# Mutating a minibinder against an ABC-2 type transport system ATP-binding protein

The target is an ABC-2 type transport system ATP-binding protein from Actinomycetes.

Target sequence: MVAMIEVHELTKRFGPVTALDRLSFQVRPGQVTGFLGPNGAGKSTALRIILGLHRATSGEALIGGRRYDQIKHPLHEVGAVLDADAAHPGRTARNHLACLARTHRIGSGRVDAVLDQVDLATVADRRVGTYSLGMRQRLGIAAALLGDPAVIVLDEPVNGLDATGIRWIRSLLRDLAEQGRTVLLSSHLMSEMAVTADHILIISAGRLREDVAMDEVRDSLEDFYLGAL

Starting binder: NDSNYDVQDEIVIEFIDRLQEEDEDDEVYLSVSFRSSDNYAVELIRFGDKAYLFGFKKDTGEYVERDEDDVEDDDEVFEEFIEELDN

Modelled complex:
Amino acid sequence: MVAMIEVHELTKRFGPVTALDRLSFQVRPGQVTGFLGPNGAGKSTALRIILGLHRATSGEALIGGRRYDQIKHPLHEVGAVLDADAAHPGRTARNHLACLARTHRIGSGRVDAVLDQVDLATVADRRVGTYSLGMRQRLGIAAALLGDPAVIVLDEPVNGLDATGIRWIRSLLRDLAEQGRTVLLSSHLMSEMAVTADHILIISAGRLREDVAMDEVRDSLEDFYLGAL
Amino acid sequence: NDSNYDVQDEIVIEFIDRLQEEDEDDEVYLSVSFRSSDNYAVELIRFGDKAYLFGFKKDTGEYVERDEDDVEDDDEVFEEFIEELDN
Repeated sequence: MVAMIEVHELTKRFGPVTALDRLSFQVRPGQVTGFLGPNGAGKSTALRIILGLHRATSGEALIGGRRYDQIKHPLHEVGAVLDADAAHPGRTARNHLACLARTHRIGSGRVDAVLDQVDLATVADRRVGTYSLGMRQRLGIAAALLGDPAVIVLDEPVNGLDATGIRWIRSLLRDLAEQGRTVLLSSHLMSEMAVTADHILIISAGRLREDVAMDEVRDSLEDFYLGAL
Repeated sequence: NDSNYDVQDEIVIEFIDRLQEEDEDDEVYLSVSFRSSDNYAVELIRFGDKAYLFGFKKDTGEYVERDEDDVEDDDEVFEEFIEELDN
């Protein structure tokens, strides 16, 4: 099985600070891969480079053999949830998705379908500024699914959600992986990662510490994680 | 009562539509992204290596436009523009 995301010796410096230091890993389709580490360990920096929002200082990150900026129509290949506050608060949820869809010639039928998929259809014409955190997260997921992509990347997708929201996202991620998609999520929440991920990547201080299948973790994930730091 | 958001939305959507019309063969990378500061809602539209930015003042609906060439790092462009708007 060919890796869908490949990260090779990825280094990122912001002035004198080295945020990532020769990070290498692969993410394979058909499973949920978890990117675990403390806040500030480099998780968001790595995801933003994979998604073309930051340029690496050296090394590379590839999706299907291409850098993100080499993908002409990335929403058809990669969906991302990086920030629950990614939508203009004065825009309706429908119009937010319509703006994104227009950049990739995606029709209104697909906009309606993803709104329904995340249970926002009845509130789609409300302005995003009136949405709860959970509703904004569902909107972010709808945006990520808009182009029906083979690759889904999520940064802290359960952070701040109640138990119902967490279970909904867990089920969604499992379903996407079962469809053969490539799912990469970051989290600092070990208990959620333990029940959601099939494969775990542990990052600390910009460096990869562990890269193992979840079924190889014999003790609790917490003990394994703390030992790897 | 306040329709400032409708005007902002129309400005961004019409701009995206215009760029899409210029790219008849669908060959140019096009994306839209959003950031917010305390006082501004900021939209960034990428068209190839160019970035077009719209900074909408939240209380008035006034807006500032900027374009940048040879953009390599969207987050840097956002942060620089937001800092300029908030000063």

All structures and binding effects here are computed, not measured.

1. Our calculations indicate that D26E with F34L strongly disfavors complex formation. In the starting binder, our template until something beats it, loop residue Asp26 hydrogen-bonds to target His73 and forms a salt bridge with target Arg105. Binder Phe34, on the first strand, lies against the target's Ala86 to Pro89 loop. The candidate cannot be placed reliably, so neither mutation can be singled out.

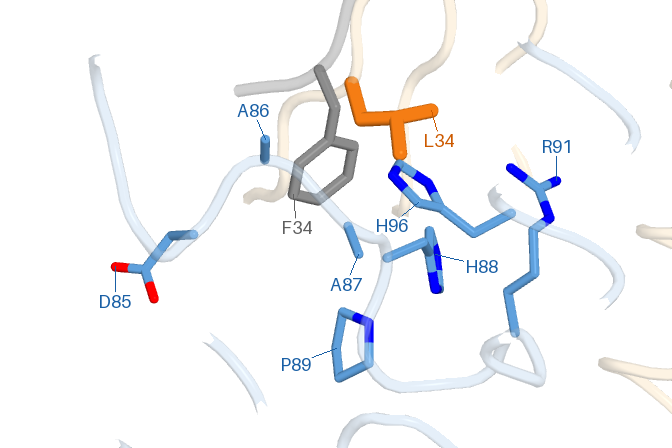
F34L, with the old side chain gray, the new one orange and target residues, including Ala86 to Pro89, blue. Here and below, any dashes link polar atoms that lie close in one sampled model; the description keeps to bonds found in a majority of the models.

2. On a quick pass, Q8E with I16K seems to hurt predicted binding badly. On the template's first helix, Gln8 hydrogen-bonds to target His88, and Ile16 rests against target Arg102 and Thr103. A lysine beside that arginine could be repelled, but with no dependable model of the complex, that is a guess.

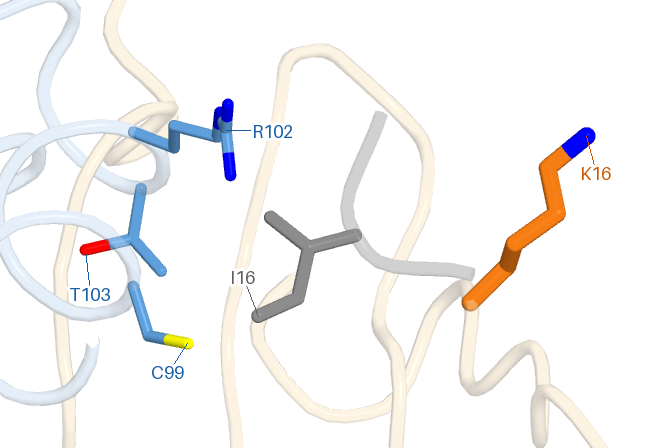
I16K laid onto the template's pose, near target Cys99, Arg102 and Thr103.

3. With F34Q and D75T in place, predicted binding falls. Binder Gln34 only grazes the target where phenylalanine made broad contact. On the binder's second helix, Thr75 still touches target His54 but lacks the aspartate's hydrogen bond to it and its salt bridge with target Arg48. Either the lost ring or the lost charge could be responsible.

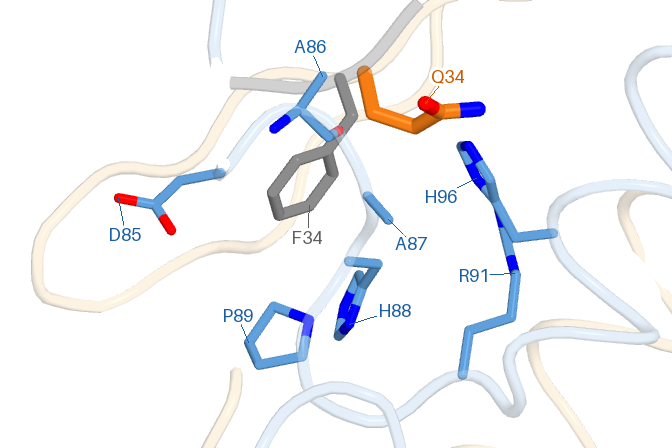
F34Q beside target Asp85 to Pro89, Arg91 and His96.

4. Judged against the template, L30H with F34T confers diminished predicted binding. Both add hydrogen bonds to the target backbone, binder His30 to Thr103 and binder Thr34 to Ala86. However, position 34 lets go of target Pro89, and binder Val32 loses target Leu100. The polar gains may not repay the loss of hydrophobic surface along this strand.

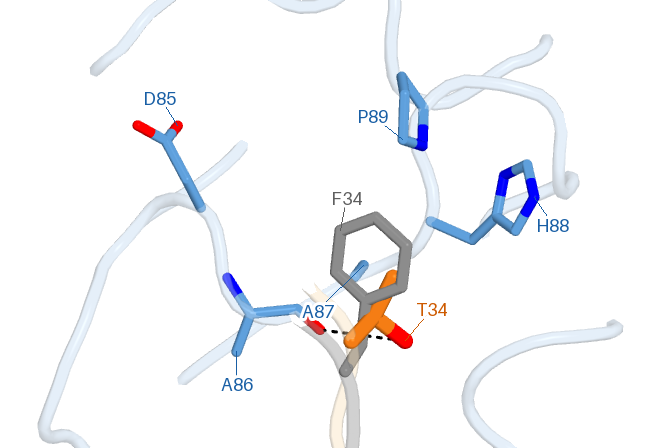
F34T beside target Asp85 to Pro89.

5. The next candidate carries I16W and L30Y, and the computed verdict is strongly destabilizing for binding. The template's Ile16 and Leu30 both touch target Thr103, so two large rings might crowd that spot. No trustworthy arrangement of the complex emerges to check this against.

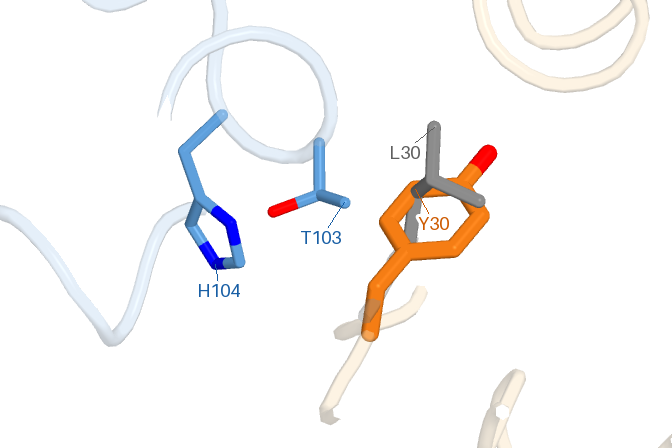
L30Y near target Thr103 and His104.

6. V32L with S36N probably makes a much better binder, going by the prediction. Both sit on the binder's first strand. Its Val32 touches target Leu100 and Thr103, whereas the longer leucine settles against target Cys99 and Leu100. Binder Ser36 has no lasting partner, but asparagine hydrogen-bonds to the backbone of target Asp85, Ala86 and Ala87. An amide both donates and accepts hydrogen bonds, which suits an exposed loop backbone. Between them, binder Phe34 trades target Ala87 for His96 and Leu100. The pair shares the credit, and this candidate becomes the template.

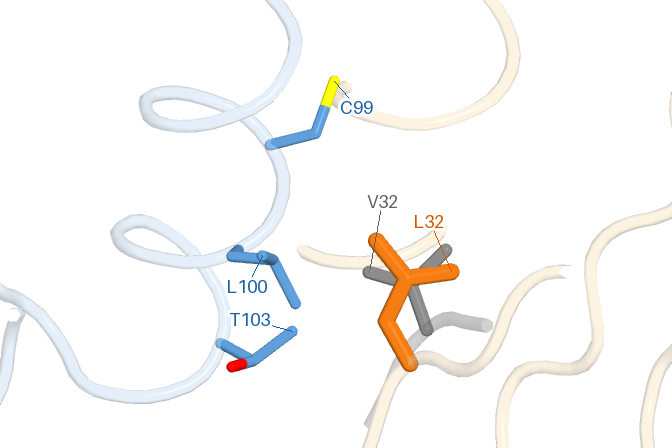
V32L with target Cys99, Leu100 and Thr103.

7. Calculations indicate that D9N favors complex formation. On the binder's first helix, Asp9 forms a salt bridge with target Arg91 and a hydrogen bond with target Asn95. The asparagine instead hydrogen-bonds to Arg91 and leans on Asn95. These contacts do not obviously explain a gain, though a neutral amide may cost less to pull out of water than a carboxylate. The template now includes D9N.

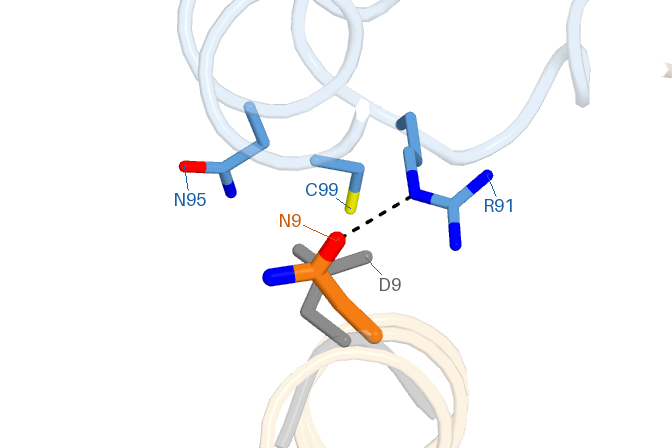
D9N with target Arg91, Asn95 and Cys99.

8. At first look, Q20H with Y29S seems to help predicted binding. On the binder's first helix, His20 keeps glutamine's hydrogen bond to the backbone of target Arg102, swaps the one to Thr103 for packing, and adds one to Arg105. In the following binder loop, Ser29 gives up tyrosine's contacts with target Tyr68, Asp69 and Pro74, bonding to the backbone of target Ile71 and touching Lys72. Either new hydrogen bond could matter, and both mutations join the template.

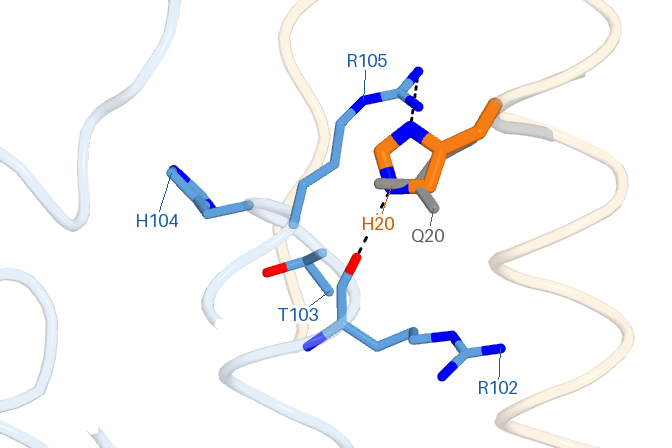
Q20H beside target Arg102 to Arg105.

9. With I13M and R35I in place, modelled binding falls sharply. Binder Met13, on the first helix, keeps isoleucine's contacts with target Cys99 and Arg102 and adds Ala98. On the first strand, binder Ile35 removes a positive charge near target Arg48 and only brushes Ala86. Both look harmless locally, so the cost may lie elsewhere: binder Tyr5 loses target Arg127, and binder Asp73 loses target Arg55.

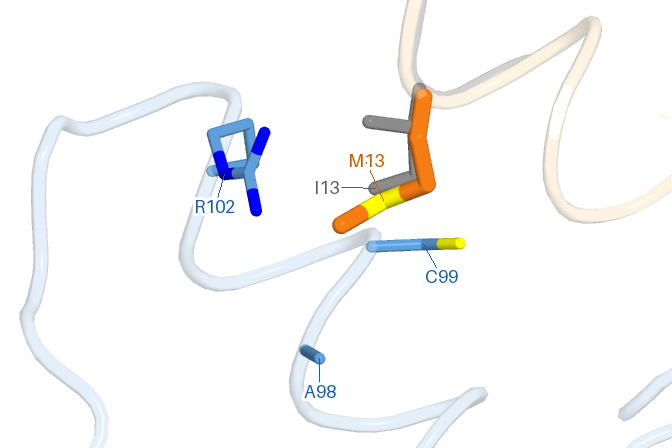
I13M with target Ala98, Cys99 and Arg102.

10. Compared with the template, N9D confers weaker predicted binding. This reversal restores the salt bridge with target Arg91 and the hydrogen bond to target Asn95, while binder Phe56 comes off target His88. It agrees with candidate 7: an extra charge pair is not automatically a gain. The template keeps Asn9.

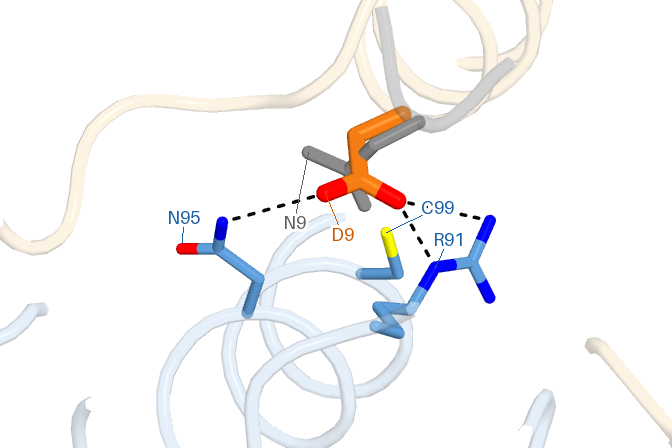
N9D with target Arg91, Asn95 and Cys99.

11. For I13M with A41T, the computed verdict is destabilizing for binding. Binder Met13 again reaches target Ala98. On the second strand, binder Thr41 adds a hydrogen bond to target His88, which alanine only touches, but binder Gln8 loses its own bond to that histidine. Binder Tyr5 and His20 also shed contacts. Methionine is now under suspicion twice, though neither candidate isolates it.

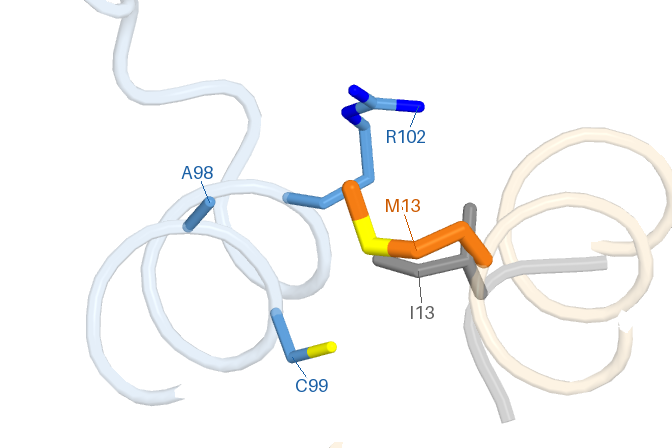
I13M beside target Ala98, Cys99 and Arg102.

12. D2E with E72Q is probably a neutral change for predicted binding. At the start of the binder's first helix, Glu2 preserves the salt bridge with target Arg127. Binder loop residue Gln72 stays against target Arg55, with a hydrogen bond replacing the salt bridge. Both positions keep their partners, which may be why little changes. The template stays as it is.

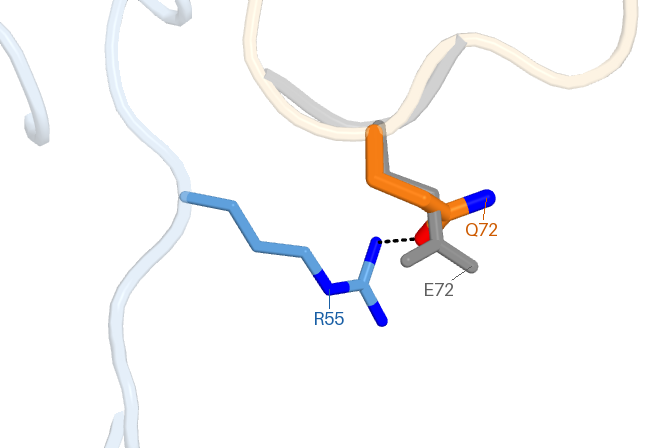
E72Q next to target Arg55.

13. Our calculations indicate that L30T with N36M disfavors complex formation. Binder Thr30 still touches target Thr103. Binder Met36 rests on target Pro89 but cannot reproduce asparagine's hydrogen bonds to the target loop, a plausible cost. Binder His20 also loses its hydrogen bonds to target Arg102 and Arg105.

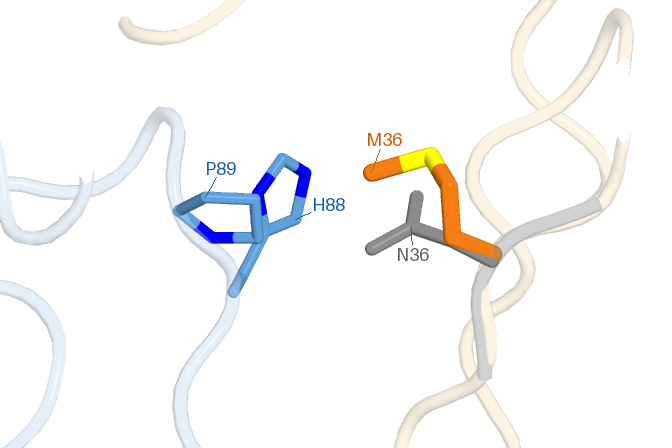
N36M near target His88 and Pro89, with the old binder laid onto the new pose.

14. A quick pass on I16V with E43G suggests a large drop in predicted binding. Valine shortens the binder side chain that meets target Arg102 and Thr103. Glycine removes the carboxylate that pairs with target Arg91 and may loosen the binder's second strand. The candidate's placement is too uncertain to test either idea.

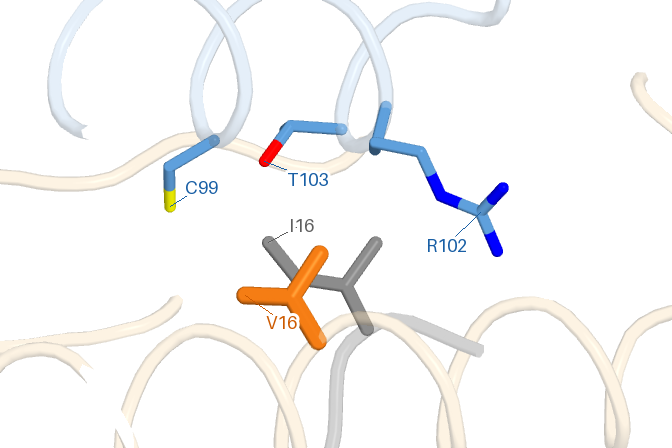
I16V near target Cys99, Arg102 and Thr103.

15. With L30I alone in place, predicted binding falls. Either isomer touches target Thr103, but other binder residues shift: His20 loses target Thr103, Ser29 loses target Lys72, and Phe34 exchanges target His96 for Ala87 and His88. Leucine's particular shape may help seat its neighbors.

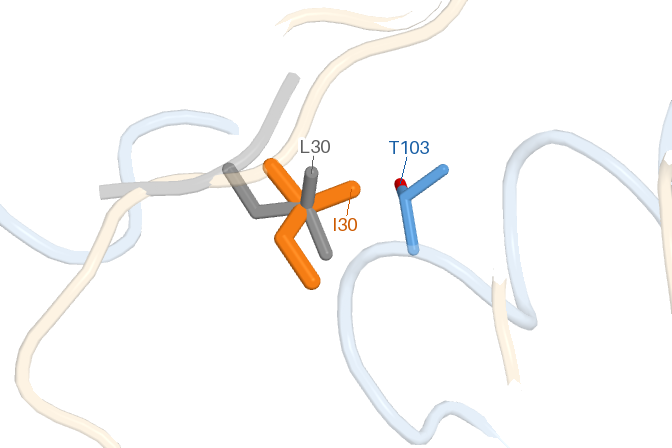
L30I against target Thr103.

16. Judged against the template, L30V with N36L confers diminished predicted binding. Binder Val30 stays on target Thr103, while binder Leu36 touches target Pro89 in place of the backbone hydrogen bonds. Binder Phe34 also loses target His96, and binder Asp2 its salt bridge with target Arg127. As in candidate 13, the missing amide is a likely cost, but position 30 changes too.

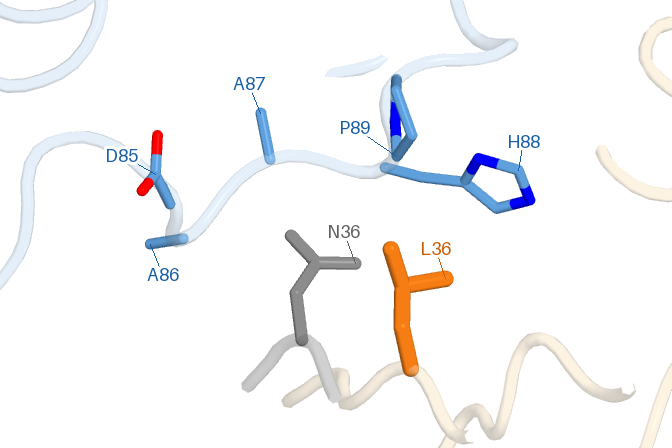
N36L beside target Asp85 to Pro89.

The best design is candidate 8, which carries D9N, Q20H, Y29S, V32L and S36N. It is predicted to bind far better than the starting binder, with a confidently modelled interface.

Final binder: NDSNYDVQNEIVIEFIDRLHEEDEDDEVSLSLSFRNSDNYAVELIRFGDKAYLFGFKKDTGEYVERDEDDVEDDDEVFEEFIEELDN

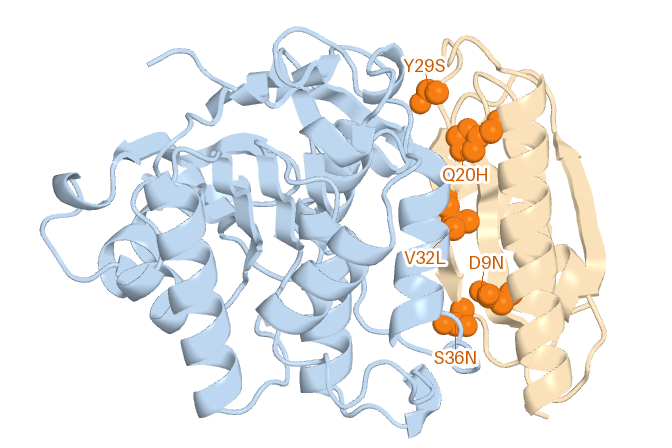
The final complex, with the target pale blue, the binder pale orange and the side chains that differ from the start as orange spheres.

The predictions favor a hydrophobic center on the target helix running from Asn95 to His104, supplied by binder Ile13, Ile16, Leu30, Leu32 and Phe34. The cleanest evidence is at position 30, where even isoleucine does worse than leucine. Support for the others comes from paired mutations.

Around that center, they favor neutral hydrogen-bonding side chains: binder Asn36 for the backbone of target Asp85 to Ala87, binder Asn9 for target Arg91, binder His20 for target Arg102 and Arg105, and binder Ser29 for the backbone of target Ile71. Of these, only Asn9 is tested alone. The best design also keeps acids at binder positions 2, 17, 43, 72, 73 and 75 opposite the target's basic residues, although glutamine appears tolerated at 72.

On the binder, the predictions argue against aspartate at 9 and replacing Leu30. More tentatively, they discourage losing the ring at 34, altering Ile16, using methionine at 13, putting hydrophobic residues at 35 or 36, and removing the acids at 43 or 75. Check the whole interface after each mutation, since a new local contact often comes with losses elsewhere.